Engineer: The target is an Hpt domain-containing protein from Bdellovibrionota: MEVPEAMQTRYVERRKQDLEVCRKNLALQKFSELEKVGHQLKGNGVTFGFDDISVIGKRMEVAAAEANVHEMEKALKDLSHWVKQHLN

The starting design is a nanobody, numbered sequentially along its chain: QVQLQESGGGLVQAGGSLRLSCAASGSISSTDIMGWYRQAPGKEREFVAAIAGKDFTDYADSVKGRFTISRDNAKNTVYLQMNSLKPEDTAVYYCAVARAGSLRFGYWGQGTQVTVSS

Computed backbone of the complex, before any changes:
Amino acid sequence: MEVPEAMQTRYVERRKQDLEVCRKNLALQKFSELEKVGHQLKGNGVTFGFDDISVIGKRMEVAAAEANVHEMEKALKDLSHWVKQHLN
Amino acid sequence: QVQLQESGGGLVQAGGSLRLSCAASGSISSTDIMGWYRQAPGKEREFVAAIAGKDFTDYADSVKGRFTISRDNAKNTVYLQMNSLKPEDTAVYYCAVARAGSLRFGYWGQGTQVTVSS
């Protein structure tokens, strides 16, 4: 019995929402909120078998802890590319 | 290895409620997906609900709004709150685990009977 396809589709759609929220929180310098999302991506990437999402999540977690806007922007750019690749 | 033990099944009147529990033991992680399936006599085993992480859930259309899946990661336990029960909910309910990254439910409990009388 496989995990429902609808659950996997919703996983990808949720990452698009995360991207939008994270861009707003970065502009507002809400690094604690960005760190939480990074932590969640690190874990849920493992759950759904997306190693690249887990790597992006770790990068976000570290960048947020250091208040590193530049590294956060790079991580969110990579997340954007991932979402575009998986929406089709 | 993962062992799964369901509890909370029984006989209930239509419109009533039951809460199923499933304790998981052995090598289990909060990154694994937990779920519930059911099988009525003469029918295929069917999906009921699944939960990934704390609150990323999915439900079969037939149970949406009536059933709620939740988990307690500290206890490695998944729950199914079943409200507004109907006779067609009568089945053996199975707890299941999909290992992180596999996207397949590979571990199953023995099942618990739920019988809903009219």
């Amino acid at each position: 019995m496989e995990v429902p396809e609808a659950m996997q589709t919703r996983y990808v759609e949720r990452r698009k929402q995360d991207l939008e929220v994270c861009r707003k929180n970065l502009a507002l310098q809400k690094f604690s909120e960005l760190e939480k999302v990074g932590h969640q991506l690190k874990g849920n990437g493992v759950t759904f078998g997306f190693d690249d999402i887990s790597v992006i999540g770790k990068r976000m977690e570290v960048a947020a802890a250091e208040a590193n806007v530049h590294e956060m922007e790079k991580a969110l750019k990579d997340l954007s590319h991932w979402v575009k690749q998986h929406l089709n | 290895q993962v062992q799964l033990q369901e509890s909370g099944g029984g006989l209930v009147q239509a419109g009533g409620s039951l809460r199923l529990s499933c304790a998981a033991s052995g090598s289990i992680s909060s990154t694994d997906i937990m779920g519930w399936y059911r099988q009525a006599p003469g029918k295929e085993r069917e999906f009921v609900a699944a939960i990934a992480g704390k609150d990323f859930t999915d439900y079969a259309d037939s149970v949406k709004g009536r059933f709620t899946i939740s988990r307690d990661n500290a206890k490695n336990t998944v729950y199914l709150q079943m409200n507004s029960l109907k006779p067609e909910d009568t089945a053996v309910y199975y707890c299941a685990v999909a290992r992180a990254g596999s996207l397949r439910f590979g571990y199953w409990g023995q099942g618990t009977q739920v019988t809903v009388s009219s």

How does it sit?

Analyst: The binder's CDR3 makes backbone hydrogen bonds to the target's M1, V3, V46 and T47. CDR1 meets V3 and the V46 to F48 helical stretch, CDR2 covers M7, R10, Y11 and F48, and framework residues cradle the N-terminal loop. All structures and outcomes here are computed predictions, not measurements, and real binding may differ.

Engineer: Is the candidate with binder substitutions A50T and F56T an upgrade or a downgrade?

Analyst: A large predicted downgrade. In CDR2, A50 rests against the target's M7, while F56 fills the space among M7, R10, Y11 and F48. The candidate has no reliable pose. Losing the ring is a plausible cause, but the substitutions aren't separated.

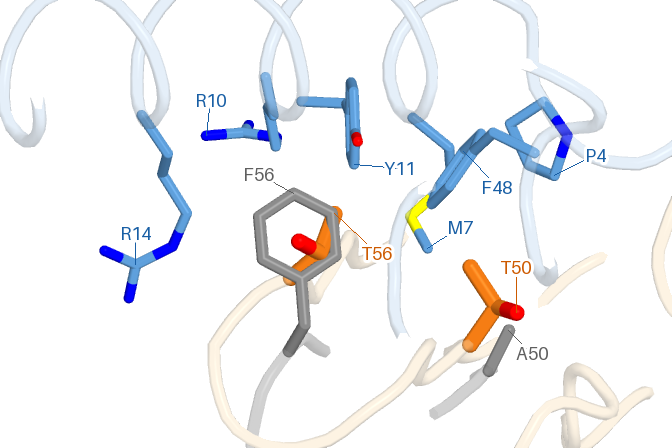
F56T and A50T near target M7, R10, Y11 and F48, with old side chains gray, new ones orange and target residues blue. Throughout, dashed lines are the polar contacts of just the one model drawn; the discussion ignores those that don't recur across predictions.

Engineer: Does F56A with R104S tend to improve or spoil binding?

Analyst: It is predicted to spoil it badly. Alanine only grazes the target's M7 and R14, giving up the ring's broad packing. CDR3 position 104 skims the target's N-terminus as either arginine or serine, so I suspect the missing ring matters more.

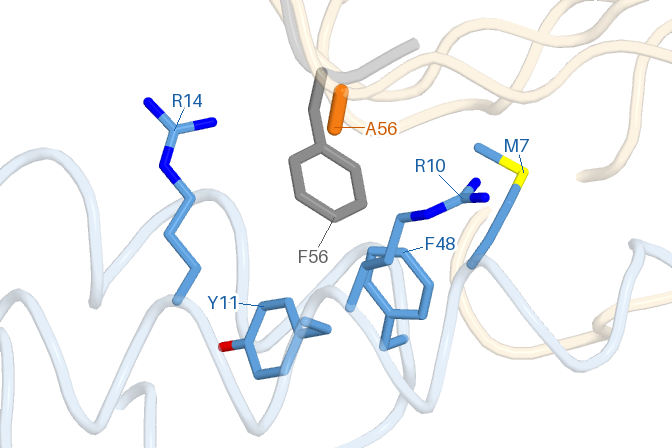
F56A beside target M7, R10, Y11, R14 and F48.

Engineer: Do I33V and R104K make the binder stick better?

Analyst: No, predicted binding worsens. I33 in CDR1 reaches the target's V3, T47 and F48, whereas valine, a carbon shorter, keeps only V3. Lysine at 104 stays as peripheral as arginine, which suggests the shorter reach at 33 is responsible.

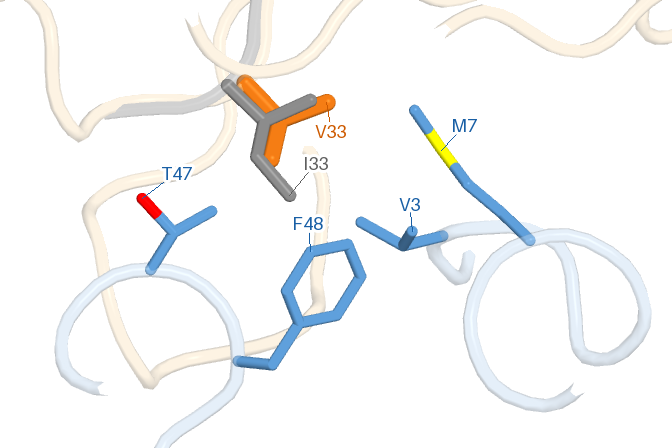
I33V among target V3, M7, T47 and F48.

Engineer: Describe the change in affinity from G101N.

Analyst: Predicted affinity falls sharply. G101 in CDR3 hydrogen bonds, backbone to backbone, with the target's V46 and T47. With asparagine, no dependable pose emerges. Glycine's flexibility and lack of a side chain may suit this close approach.

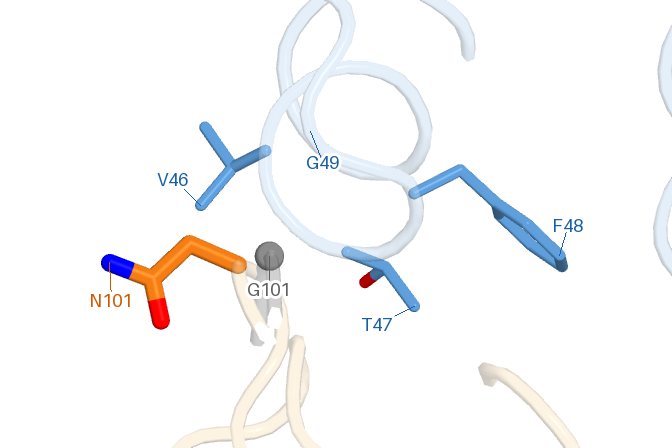
G101N laid onto the earlier design's pose, near target V46, T47, F48 and G49.

Engineer: True or false: with L103K and R104E, the binder no longer binds as well as the baseline.

Analyst: True, it is expected to bind far less well. L103 in CDR3 nestles against the target's V3, Q8 and F48. Lysine keeps the backbone hydrogen bond to V3 but loses that packing, while E104 brings a negative charge against the target's E2. Either could hurt.

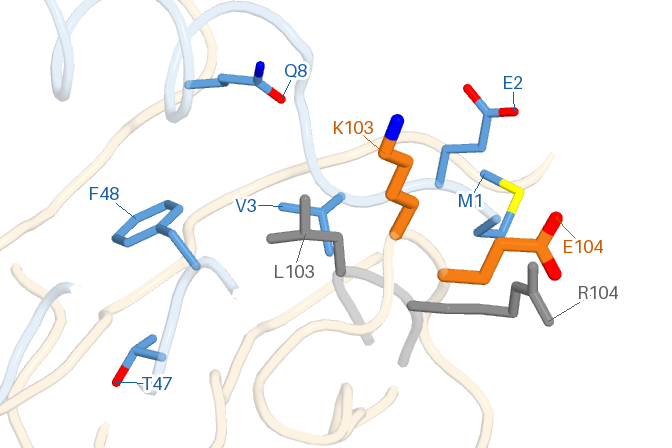
L103K and R104E near target E2, V3, Q8 and F48.

Engineer: Assess whether I51Y is likely to gain or lose affinity.

Analyst: Likely to lose it, by prediction. I51 in CDR2 only brushes the target's M7, and tyrosine makes no lasting contact. Elsewhere, the binder's D55 gains a backbone hydrogen bond to R14 and A100 meets T47, but I33 loses F48. The effect looks indirect, perhaps through loop shape.

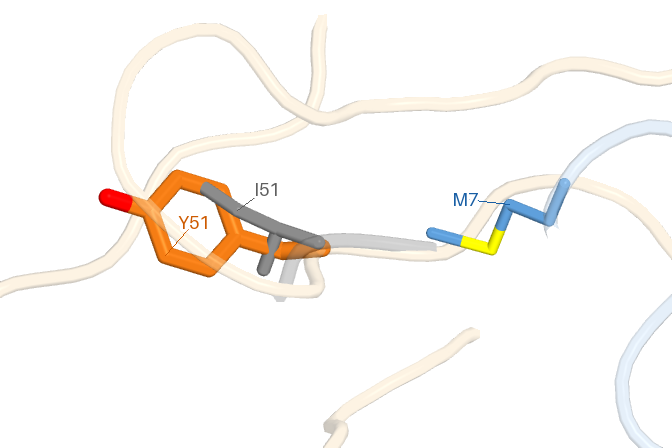
I51Y with target M7.

Engineer: Is I51V with L103Y an upgrade or a downgrade?

Analyst: A steep downgrade in the prediction, with no convincing pose. Position 51 has little target contact to lose, while tyrosine may be too bulky for leucine's niche among the target's V3, Q8 and F48. The pair leaves that unproven.

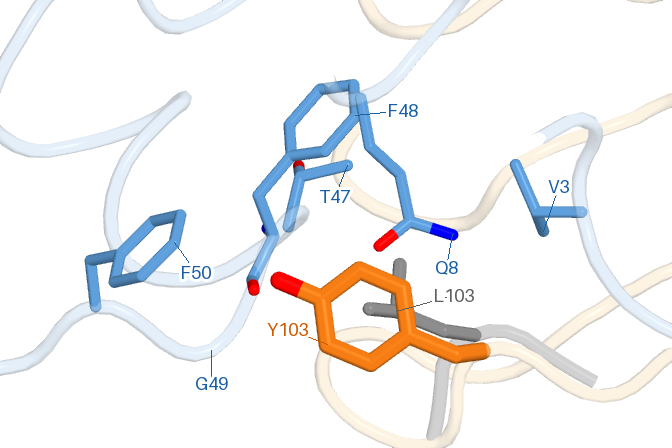
L103Y laid onto the earlier design's pose, near target V3, Q8 and F48.

Engineer: Do F56Y and L103S tend to improve or spoil binding?

Analyst: They are expected to spoil it severely, and the pose becomes uncertain. Both original residues lean on the target's F48. Tyrosine adds a hydroxyl to one, and serine strips most of the other's hydrophobic surface, so I can't judge F56Y alone.

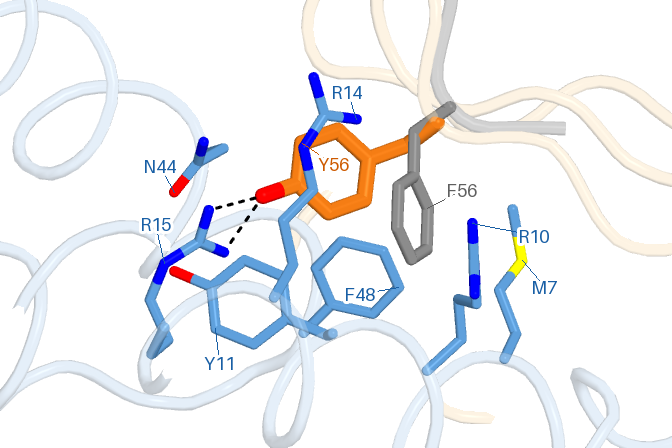
F56Y among target M7, R10, Y11, R14 and F48.

Engineer: Does F105D make it stick better?

Analyst: No, modelled binding is much worse. F105 in CDR3 lies against the target's V3 and hydrogen bonds to M1 through their backbones. Aspartate yields no trustworthy pose, perhaps because a small, charged group replaces hydrophobic cover near the acidic E2.

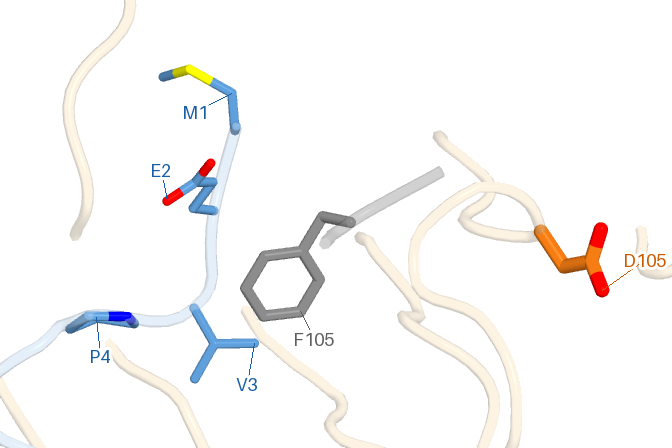
F105D laid onto the earlier design's pose, beside target M1, E2, V3 and P4.

Engineer: What happens to affinity with T57I?

Analyst: Predicted affinity falls. This CDR2 position keeps its backbone hydrogen bond to the target's R10, and isoleucine adds no packing. The binder's I33 loses F48, but the local contacts don't explain the decline.

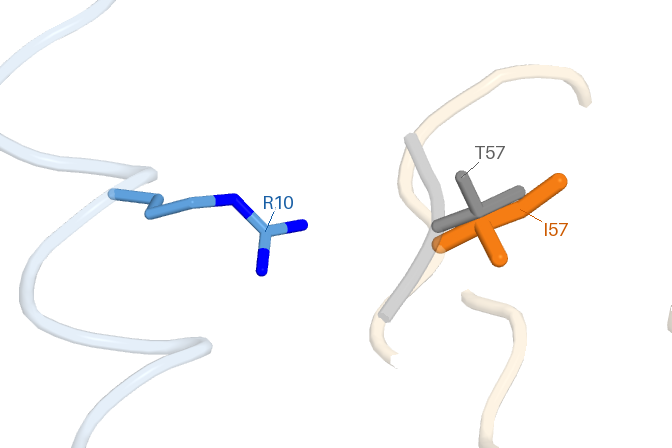
T57I beside target R10.

Engineer: True or false: with D58H, it no longer binds as well as the baseline.

Analyst: False; it is predicted to bind better. Aspartate at this CDR2 position touches only the target's M7, while histidine spreads across P4, A6 and M7. A flat ring probably suits that nonpolar surface better than a carboxylate. This candidate becomes the baseline.

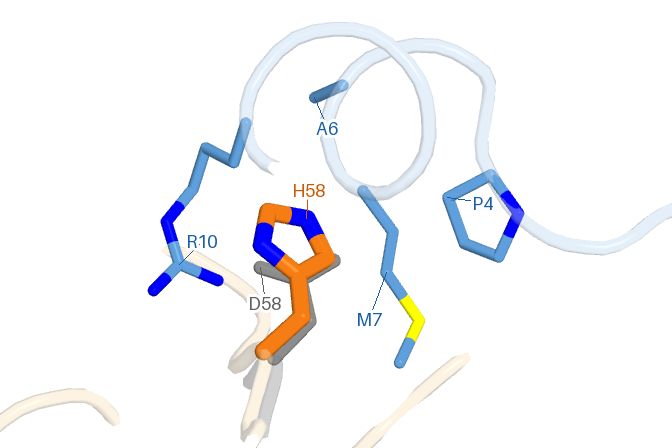
D58H near target P4, A6, M7 and R10.

Engineer: On that baseline, is G101N with R104K likely to gain or lose affinity?

Analyst: It is expected to lose affinity. This time N101 keeps the backbone bonds to the target's V46 and T47 and also touches G49, while K104 remains marginal. Asparagine can therefore fit, and the contacts don't account for the loss. Backbone strain is one possibility.

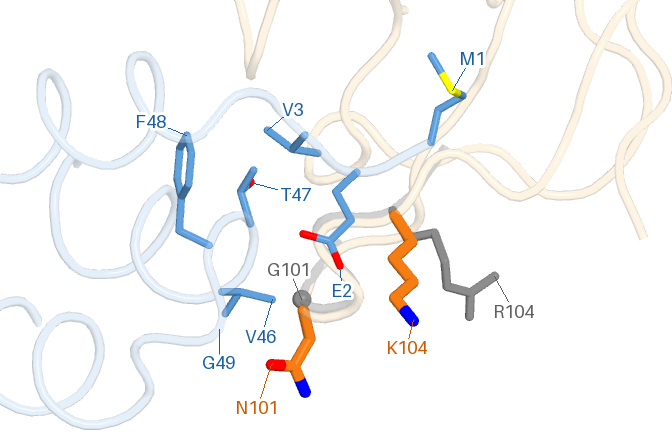
G101N and R104K with target M1, E2, V3, V46, T47 and G49.

Engineer: Is L103I an upgrade or a downgrade?

Analyst: A major predicted downgrade. The backbone bond to the target's V3 survives, but packing against V3, Q8 and F48 disappears. Isoleucine is leucine's size but branches nearer the backbone, so this niche appears to need shape as well as hydrophobicity.

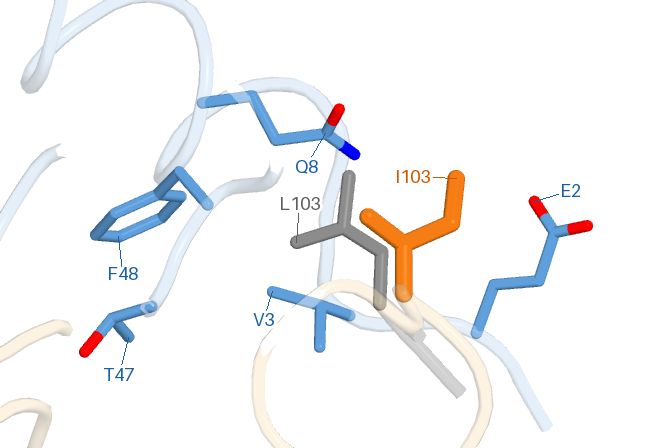
L103I near target V3, Q8 and F48.

Engineer: Do A100W and R104F tend to improve or spoil binding?

Analyst: They spoil predicted binding greatly. A100 in CDR3 sits against the target's V46, and R104 hardly engages. With both aromatic, the model finds no settled pose. Crowding is conceivable, though I can't assign it to either ring.

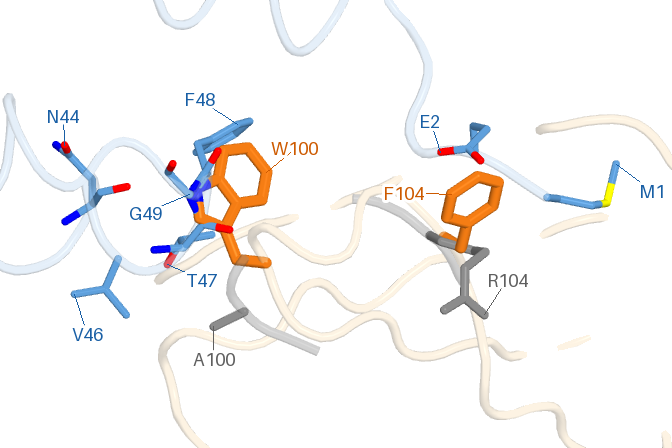
A100W and R104F laid onto the earlier design's pose, near target M1, E2, V46 and T47.

Engineer: Do H58E and F105Y make it stick better?

Analyst: No, computed binding weakens. E58 keeps the target's M7 and forms a salt bridge with R10, but gives up P4 and A6. Y105 retains phenylalanine's contacts and adds E2. As with aspartate at 58, an acid seems less useful than histidine's coverage, although tyrosine may contribute to the loss.

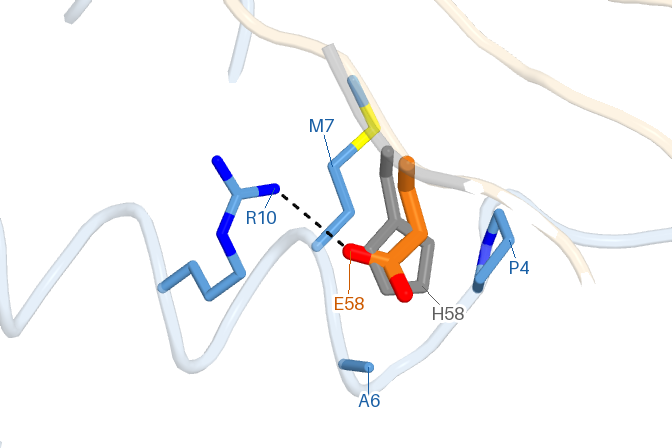
H58E near target P4, A6, M7 and R10.

Engineer: Describe the change in affinity from T31H with R104Q.

Analyst: Predicted affinity rises. In CDR1, H31 keeps threonine's backbone hydrogen bond to the target's T47 and adds packing against G43 and V46. Q104 settles against E2, which arginine scarcely reached, although the binder's Y37 loses its hydrogen bond to E2's backbone. Either new contact could help, and both substitutions enter the baseline.

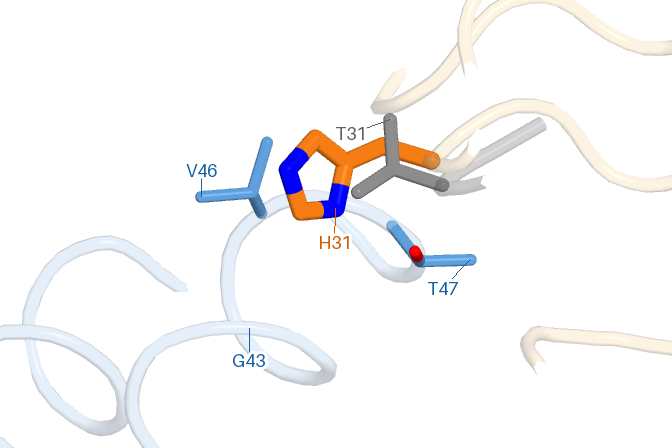
T31H beside target G43, V46 and T47.

Engineer: True or false: with H31Q and I33V, it no longer binds as well as the baseline.

Analyst: True, it is predicted to bind less well. Q31 keeps histidine's contacts, adding the target's N44 and another hydrogen bond to T47. But V33 trades V3, T47 and F48 for M7, while the binder's A52 loses F48 and L103 loses V3. New hydrogen bonds, including those to E2, apparently can't offset the looser hydrophobic center.

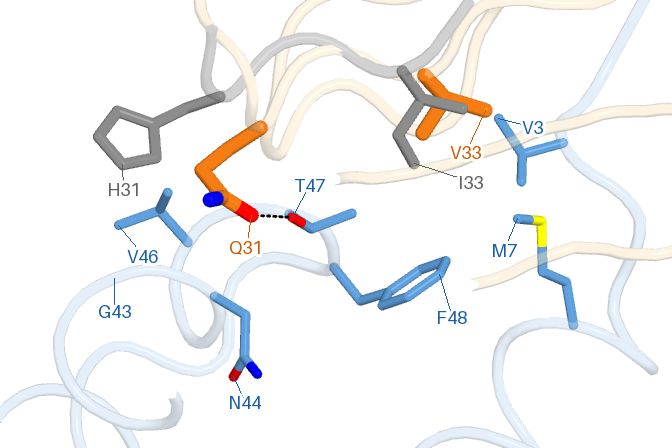
H31Q and I33V with target V3, M7, G43, N44, V46, T47 and F48.

Engineer: Which design comes out best overall?

Analyst: The one carrying T31H, D58H and R104Q, which has a confidently modelled interface and is predicted to bind better than the start: QVQLQESGGGLVQAGGSLRLSCAASGSISSHDIMGWYRQAPGKEREFVAAIAGKDFTHYADSVKGRFTISRDNAKNTVYLQMNSLKPEDTAVYYCAVARAGSLQFGYWGQGTQVTVSS

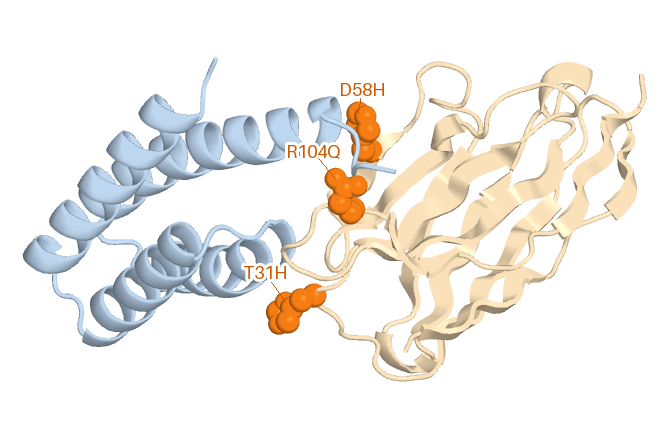
The final complex, with the target pale blue, the binder pale orange and side chains differing from the start as orange spheres.

Engineer: What does this target want from a binder?

Analyst: The predictions favor a snug hydrophobic center over the target's V3, M7 and F48, supplied by the binder's I33, F56 and L103. Leucine's shape at 103 is directly supported, while the case for isoleucine at 33 and an aromatic ring at 56 rests on paired substitutions. They also favor glycine at 101 and phenylalanine at 105, where CDR3 bonds to the target's backbone, along with keeping I51 and T57.

At the rim, they favor histidine at 58, covering the target's P4, A6 and M7, and the combination of histidine at 31 with neutral glutamine at 104. They discourage shrinking or charging the central side chains, adding bulky rings to CDR3, placing acids near the target's E2, and trading packing for an extra salt bridge or hydrogen bond.